Reshaping a nanobody against a Polaribacter lysozyme

The starting design was a nanobody (VHH) of 123 residues, and it had no reliably predicted way of sitting on its target, a lysozyme from Polaribacter filamentus. All structures and outcomes here were computed, and none was measured at the bench.

The target sequence, possibly one domain of the protein: MSKLKYLIIHCTATPEGREVTKEDIEQWHLVERGWSRVGYRDIIHLNGGLENLIDYNQDDTIDPWEISNGAHGFNGNSAHVVYVGGTEKNDIKKSKDTRTFEQHRSLQLYVLFMILRHPNIKVIGHNEVSKKDCPGFNVGEWLRSICVDEINIGLKK

The starting nanobody: QVQLQESGGGLVQAGGSLRLSCAASERSDNLLAMGWFRQAPGREREFLAQIIWSNGATYYAESVKDRTTISRDNAKNTVYLEMNNLNADDTGIYFCAAAIILSRDSYRAGIYWGQGTQVTVSS

Predicted starting complex, target first:
């Protein structure tokens, strides 16, 4: 695995307030999509709880589907974190920043810890490297609002 | 205002050990994590170890994990780095860093660095 260069922030693209479990992610990625491993390192639950989804000592998990469909060039150099939520309560097709207060705080801590370990890491949203609306907010604007240095922000403004 | 003060640097013989400390001038409940880094002349700053303040979980750079220990004293807001079996490649400036809550009314936090302490390993 190459040196970690990116932290990519995702949402589960599920309605605001709906719980998502580790088992749900495993069902979606391993069973329904047939991936060899779960596509996220860690998940941040509605109550802000952080849960590890794959072995922490693996630098990265990028499935073959993402390599072929638009995450090209990020293989082996990215970590992926997901928060539960990302769409409107009554319309799964409408993207929304659904982060609870606790998720906001946990994601902030996750980012700061990654920068502490990897001082030159770039933190980006899934929507900066794919056609998707995930994670439902502008990551660069958010990072600036919590005083993250520009050297750690994004591919694009 | 947040201040981080490293101590414990100096001249060490090859094969010896170092023990560094870094005290944070901040409330314990505002500390999120602390870590240690080093920088040799002409090289990029290198991560060594970090510790999560709330639960004591530790993480180490693979290159040094077999001879390095990070620990903490919660009461003194102090993080320690112990590294054994030193060699000339361990010479450099050692920095501590902390992730600290800046405002409890918002989601703001920041990363702060100490001034660094020189460690020189003689062969």

Residues are numbered sequentially along each chain, without an antibody numbering scheme. Every substitution was made in the nanobody, and each variant was built on the running best and compared with it.

Predicted affinity following Met34Leu in CDR1 and Arg108Ser in CDR3 turned out lower. The pair swapped a flexible hydrophobic side chain for a branched one and removed a positive charge. Neither design settled convincingly on the target, so no contact could explain the drop.

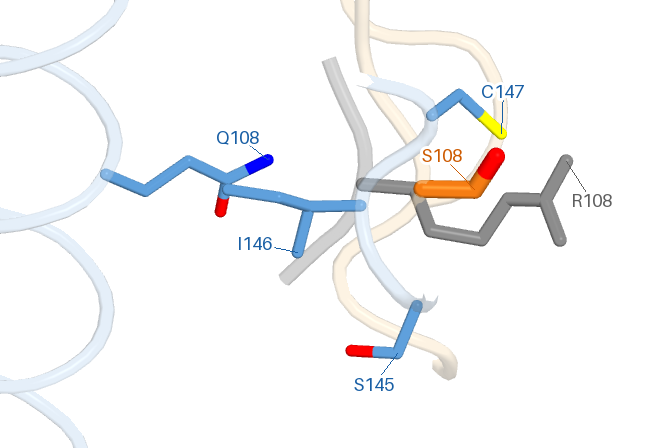
Arg108Ser near the target's Gln108, Ser145, Ile146 and Cys147, with the old side chain gray, the new one orange and target residues blue. The close-ups each come from a single predicted structure, whose polar contacts are dashed; the text counts only contacts that most of the models share.

Modelled binding after Ala97Leu deteriorated. This added bulk at the base of CDR3, where a small side chain may fit more easily, but the placement stayed too uncertain to tell.

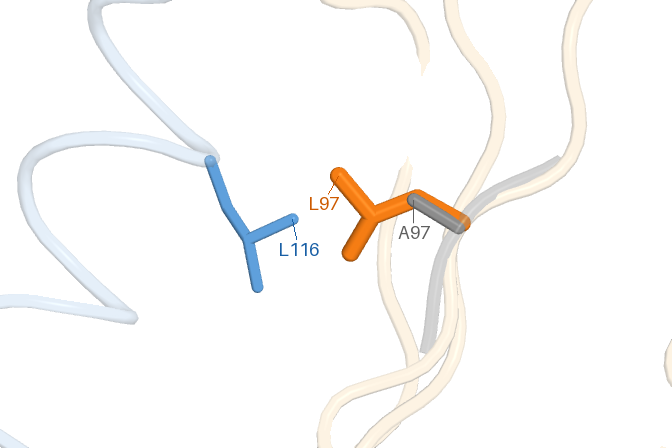
Ala97Leu and the target's Leu116, with the old binder laid onto the new pose.

The Arg108Thr variant was predicted to bind more weakly than the running best. Like serine, threonine replaced a long, charged CDR3 side chain with a short, polar one, and again no dependable interface emerged.

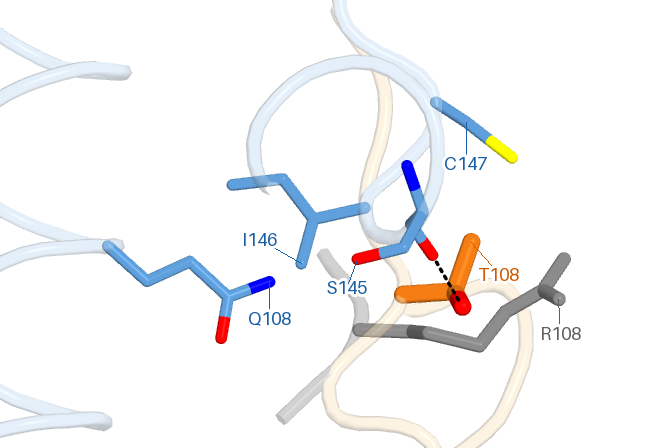
Arg108Thr with the target's Gln108, Ser145, Ile146 and Cys147.

For Gly35Ser in CDR1 with Gln50Ile in CDR2, computed binding fell relative to the running best. One position gained a small polar side chain while the other lost its hydrogen-bonding amide. The docking remained unresolved, and neither substitution could be singled out.

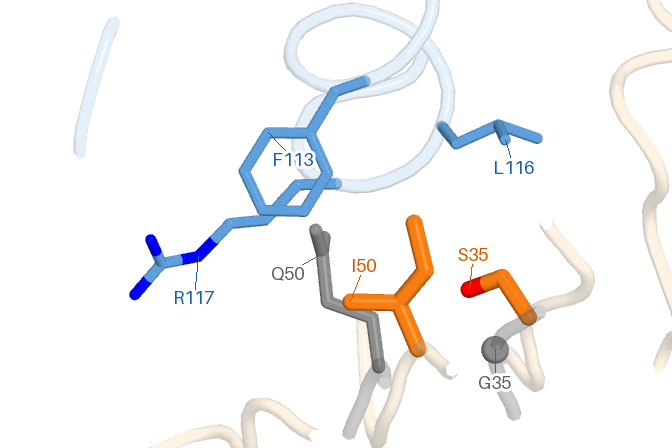
Gln50Ile and Gly35Ser with the target's Phe113, Leu116 and Arg117.

Ile52Val in CDR2 with Ile111Pro in CDR3 was likely a setback, by the prediction. Valine trims a hydrophobic side chain and proline restricts the backbone, but there were no trustworthy contacts to show whether either mattered.

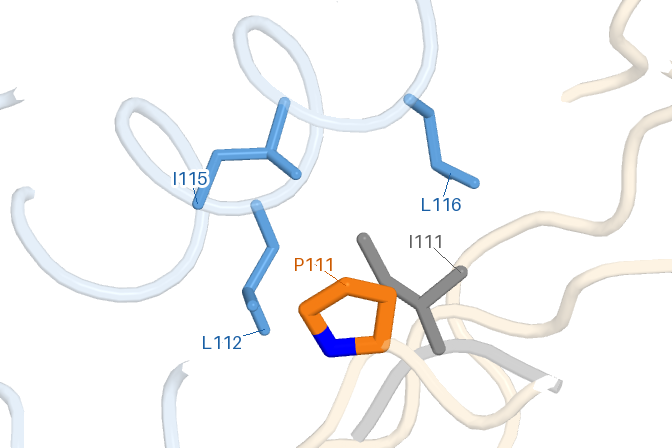
Ile111Pro with the target's Leu112, Ile115 and Leu116.

Expected affinity following Met34Lys in CDR1 and Ala109Leu in CDR3 came out lower. Position 34 usually points into a nanobody's core, where a charge would be costly, though that is only a guess for this unplaced pair. The starting design remained the running best.

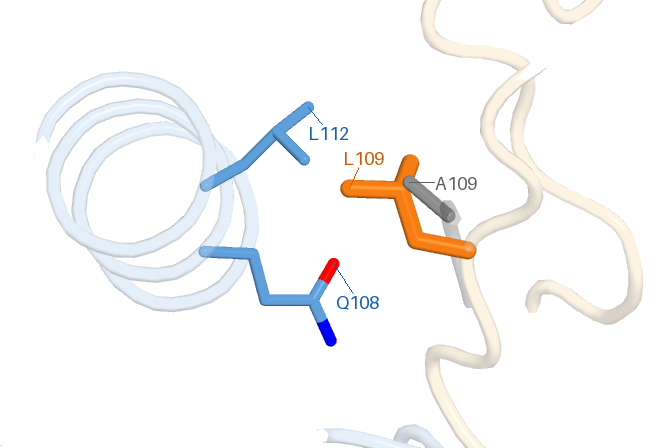
Ala109Leu with the target's Gln108 and Leu112.

Predicted binding after Leu31Arg improved greatly. The nanobody now took up a defined position, yet the new CDR1 arginine made no consistent contact with the target, so its own contacts did not explain the gain. Replacing an exposed greasy residue with a charged one may have favored a different loop shape or approach. Arg31 was carried forward.

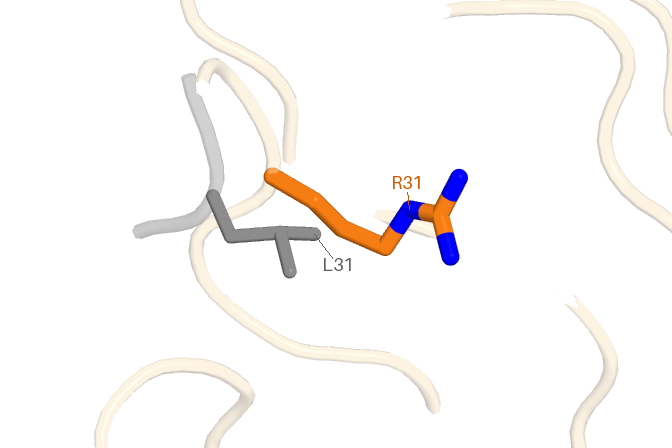
Leu31Arg, with no target residue close enough to be drawn.

Set against this new running best, the variant with Ser103Asp and Ser106Gln was modelled to bind far more weakly. Both CDR3 serines had been joined to the target's Arg105 by backbone hydrogen bonds, and after the change the nanobody had no clear placement. Aspartate might seem a natural partner for arginine, but backbone bonds depend on loop geometry, which either larger side chain could have disturbed.

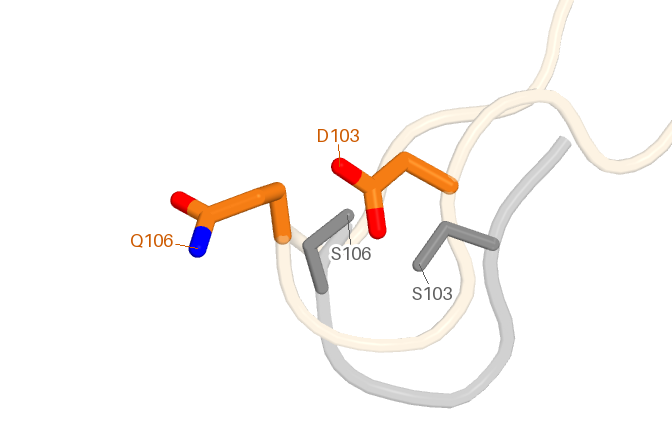
Ser106Gln and Ser103Asp, with no target residue close enough to be drawn.

With Ala99Ile, computed binding rose sharply over the running best. Alanine at this CDR3 position had reached only the target's Leu116, whereas isoleucine lay against Leu112, Phe113 and Leu116, a hydrophobic patch on one helix face. Covering more of that patch was the probable benefit.

Contacts also changed further along the loop. The binder's Ser103 and Ser106 lost their bonds to the target's Arg105, and its Tyr107 left the target's His104 to rest on Arg105 and Leu109. The binder's Ala109 gained a backbone hydrogen bond to the target's Gln108. Ile99 joined Arg31 in the running best.

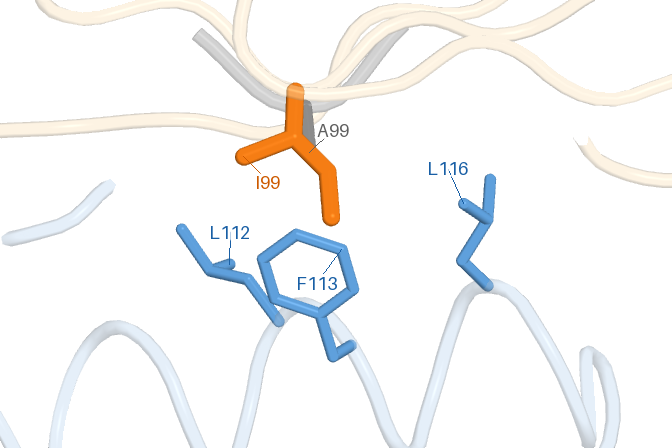
Ala99Ile with the target's Leu112, Phe113 and Leu116.

Gly110Trp was likely a major setback for predicted binding. The CDR3 glycine had only grazed the target's Leu112 and Ile146, while tryptophan pressed against Ile146 and Cys147. More contact did not help here, perhaps because the loop needed glycine's small size or backbone freedom.

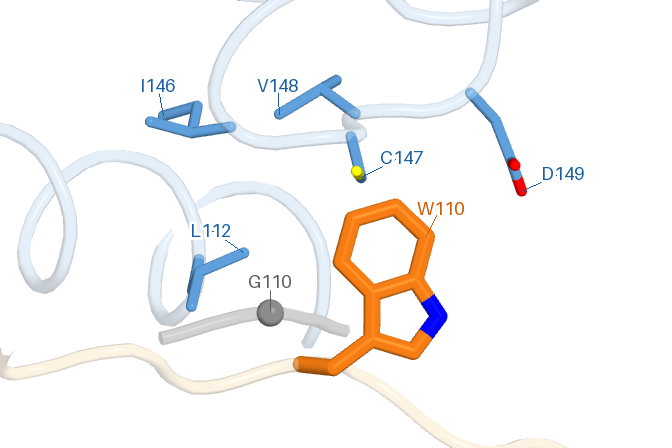
Gly110Trp with the target's Leu112, Ile146, Cys147, Val148 and Asp149.

Modelled affinity following Ala97Leu and Ile99Leu turned out much lower. In CDR3, Ala97 had sat just within reach of the target's Leu116, and Ile99 had covered Leu112, Phe113 and Leu116. The variant could no longer be placed reliably. Since Ala97Leu had also fared worse alone, crowding at 97 was plausible, and the effect of leucine at 99 remained unknown.

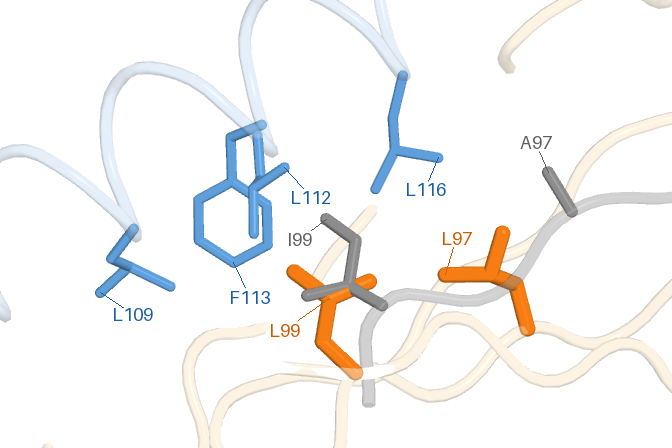
Ile99Leu and Ala97Leu with the target's Leu109, Leu112, Phe113 and Leu116.

Expected binding after Gln50Val and Asp105Tyr deteriorated steeply. In CDR2, Gln50 had rested on the target's Leu116 and Arg117 and hydrogen-bonded to the latter; valine, which has no polar group to offer, met the target's Trp65 instead. In CDR3, Asp105 had made no lasting contact, and tyrosine merely brushed the target's Phe101. The binder's Tyr59 and Trp113 also lost their hold on the target's Arg117 and Pro119, respectively. Losing the glutamine was a reasonable suspect, though it was not tested alone.

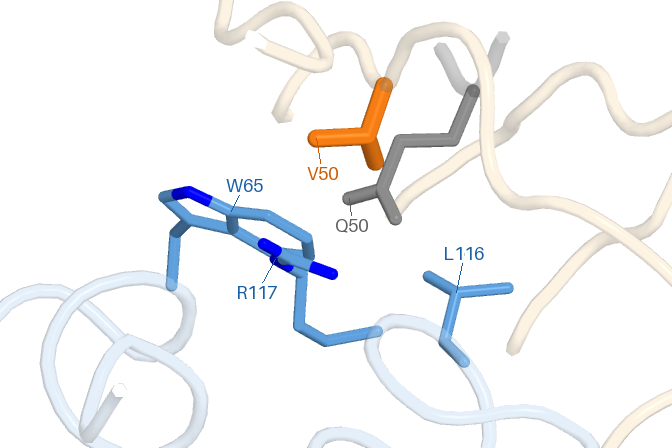
Gln50Val with the target's Trp65, Leu116 and Arg117.

Compared with the running best, the variant with Leu32Ile and Gly110Asn was predicted to bind more weakly. Isoleucine kept the CDR1 contact with the target's Phe113, which the binder's Ile52 now reached too. Asparagine in CDR3 retained glycine's faint contacts with the target's Leu112 and Ile146 and added one with Cys147. These contacts did not account for the decline, although it was consistent with a preference for glycine at 110.

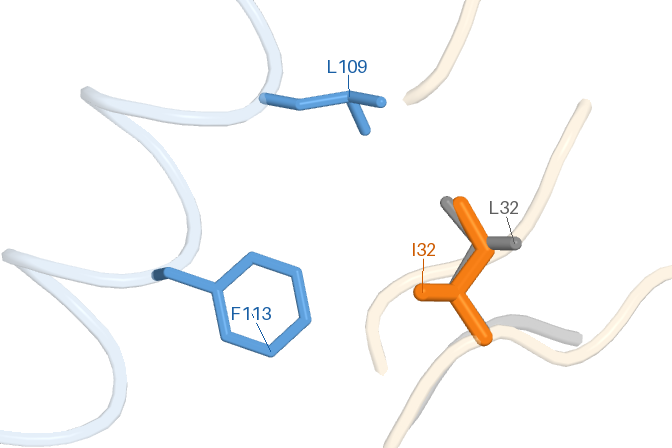
Leu32Ile with the target's Leu109 and Phe113.

For Gly35Leu, computed binding fell far below the running best. The glycine at the end of CDR1 had been in marginal contact with the target's Leu116, and with leucine there the predicted arrangement became unreliable. The apparent gap was probably room that the target's own leucine needed.

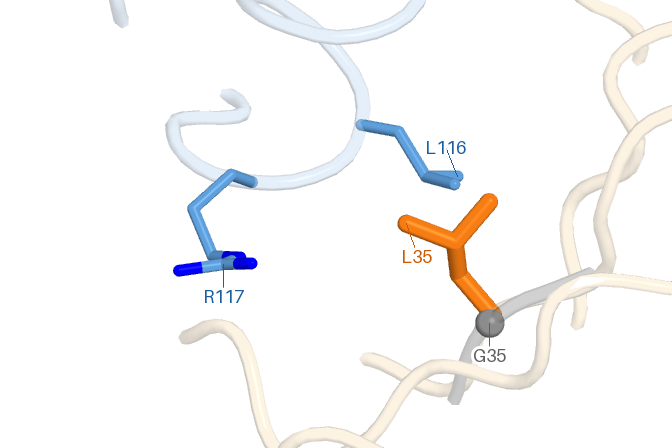
Gly35Leu with the target's Leu116 and Arg117, the variant laid onto the earlier design's pose.

Leu32Asp with Ile99Val was likely a severe setback in the model. Leu32 in CDR1 had leaned on the target's Phe113, while aspartate found no stable partner. Valine in CDR3 kept the target's Leu112 and Phe113 but exchanged Leu116 for Leu109. The nanobody shifted, and its framework residues Glu44 and Arg45 lost their contacts with the target's Pro119–Asn120 loop. A charge beside a hydrophobic patch, a shorter side chain within it, or both could have been responsible.

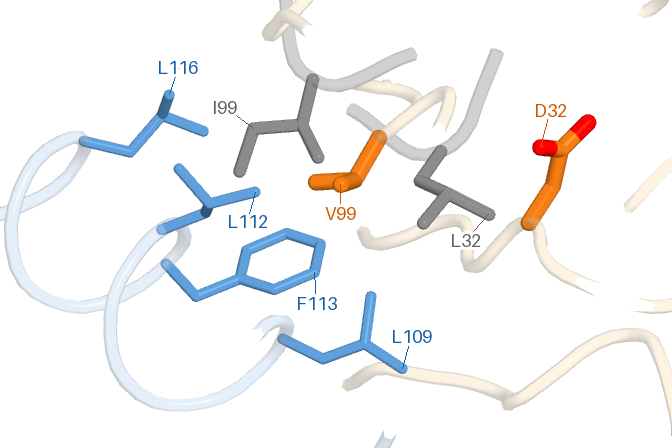
Ile99Val and Leu32Asp with the target's Leu109, Leu112, Phe113 and Leu116.

Predicted affinity following Tyr107Phe and Ile111Leu, both in CDR3, turned out higher. Phenylalanine kept tyrosine's packing on the target's Arg105 and Leu109 and its backbone hydrogen bond to Gln108, while adding packing on Phe101 and Gln108. Leu111 retained only the target's Ile115, where isoleucine had also met Leu112 and Leu116. A ring without a hydroxyl may have nestled better against the helix, but the credit belonged to the pair, and both were carried forward.

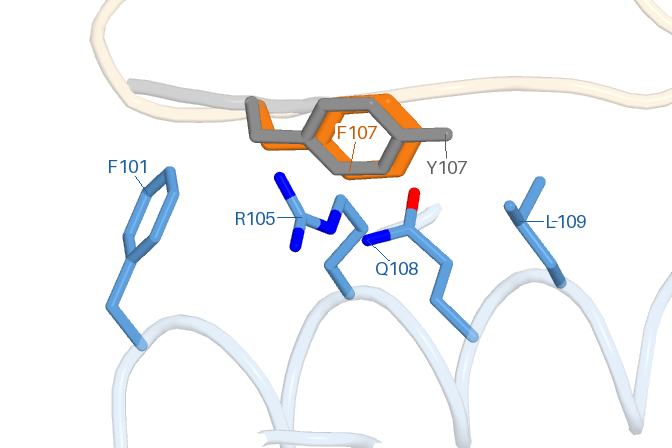
Tyr107Phe with the target's Phe101, Arg105, Gln108 and Leu109.

Modelled binding after Arg108Lys remained comparable. The CDR3 arginine had only skimmed the target's Gln108. Lysine kept the positive charge and made a hydrogen bond to the backbone of the target's Ser145, while the binder's Phe107 lost its backbone bond to Gln108. The gain and loss may have cancelled, and Arg108 stayed.

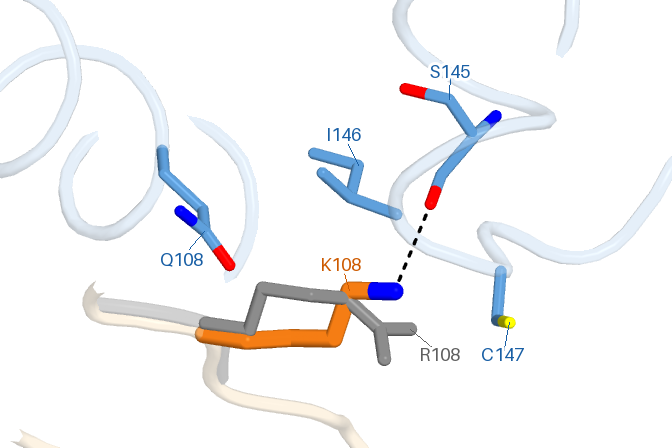
Arg108Lys with the target's Gln108, Ser145, Ile146 and Cys147.

The best design overall therefore carried Leu31Arg, Ala99Ile, Tyr107Phe and Ile111Leu. It had a confidently modelled interface and was predicted to bind far better than the start.

Its sequence: QVQLQESGGGLVQAGGSLRLSCAASERSDNRLAMGWFRQAPGREREFLAQIIWSNGATYYAESVKDRTTISRDNAKNTVYLEMNNLNADDTGIYFCAAIIILSRDSFRAGLYWGQGTQVTVSS

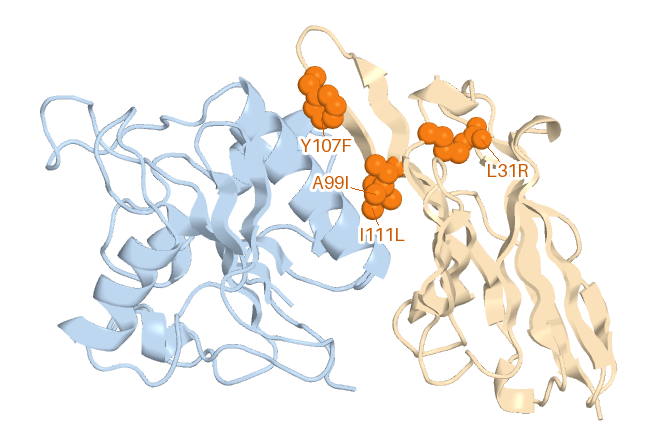
The whole final complex, with the target pale blue, the binder pale orange and the side chains that differ from the start as orange spheres.

On this target, the predictions favored covering the largely hydrophobic helix that runs from Phe101 to Arg117. At the center, they favored the binder's Ile99 over alanine, spanning the target's Leu112, Phe113 and Leu116, with Ala33 and Ile52 also against Phe113. Toward one end, they favored an aromatic ring at binder position 107, with Phe107 lying on the target's Phe101, Arg105, Gln108 and Leu109. That came paired with the binder's aliphatic Leu111 on the target's Ile115. Backbone hydrogen bonds from binder positions 107 and 109 secured the target's Gln108.

The other end relied on CDR2 and the framework. The binder's Phe47, Gln50 and Tyr59 surrounded the target's Arg117, and its Phe37 and Gln50 met Leu116. Its Phe37, Arg45 and Trp113 covered the target's Pro119, while Glu44 and Arg45 held Asn120. Away from these contacts, the predictions preferred arginine to leucine at binder position 31 and accepted either arginine or lysine at 108.

The clearest thing to avoid was bulk at the binder's Gly35, Ala97 and Gly110, where small residues fared best. With less certainty, because they were tested in pairs, the predictions also argued against a charge at 32, valine or leucine at 99, an aliphatic replacement for Gln50, and larger side chains at Ser103 and Ser106.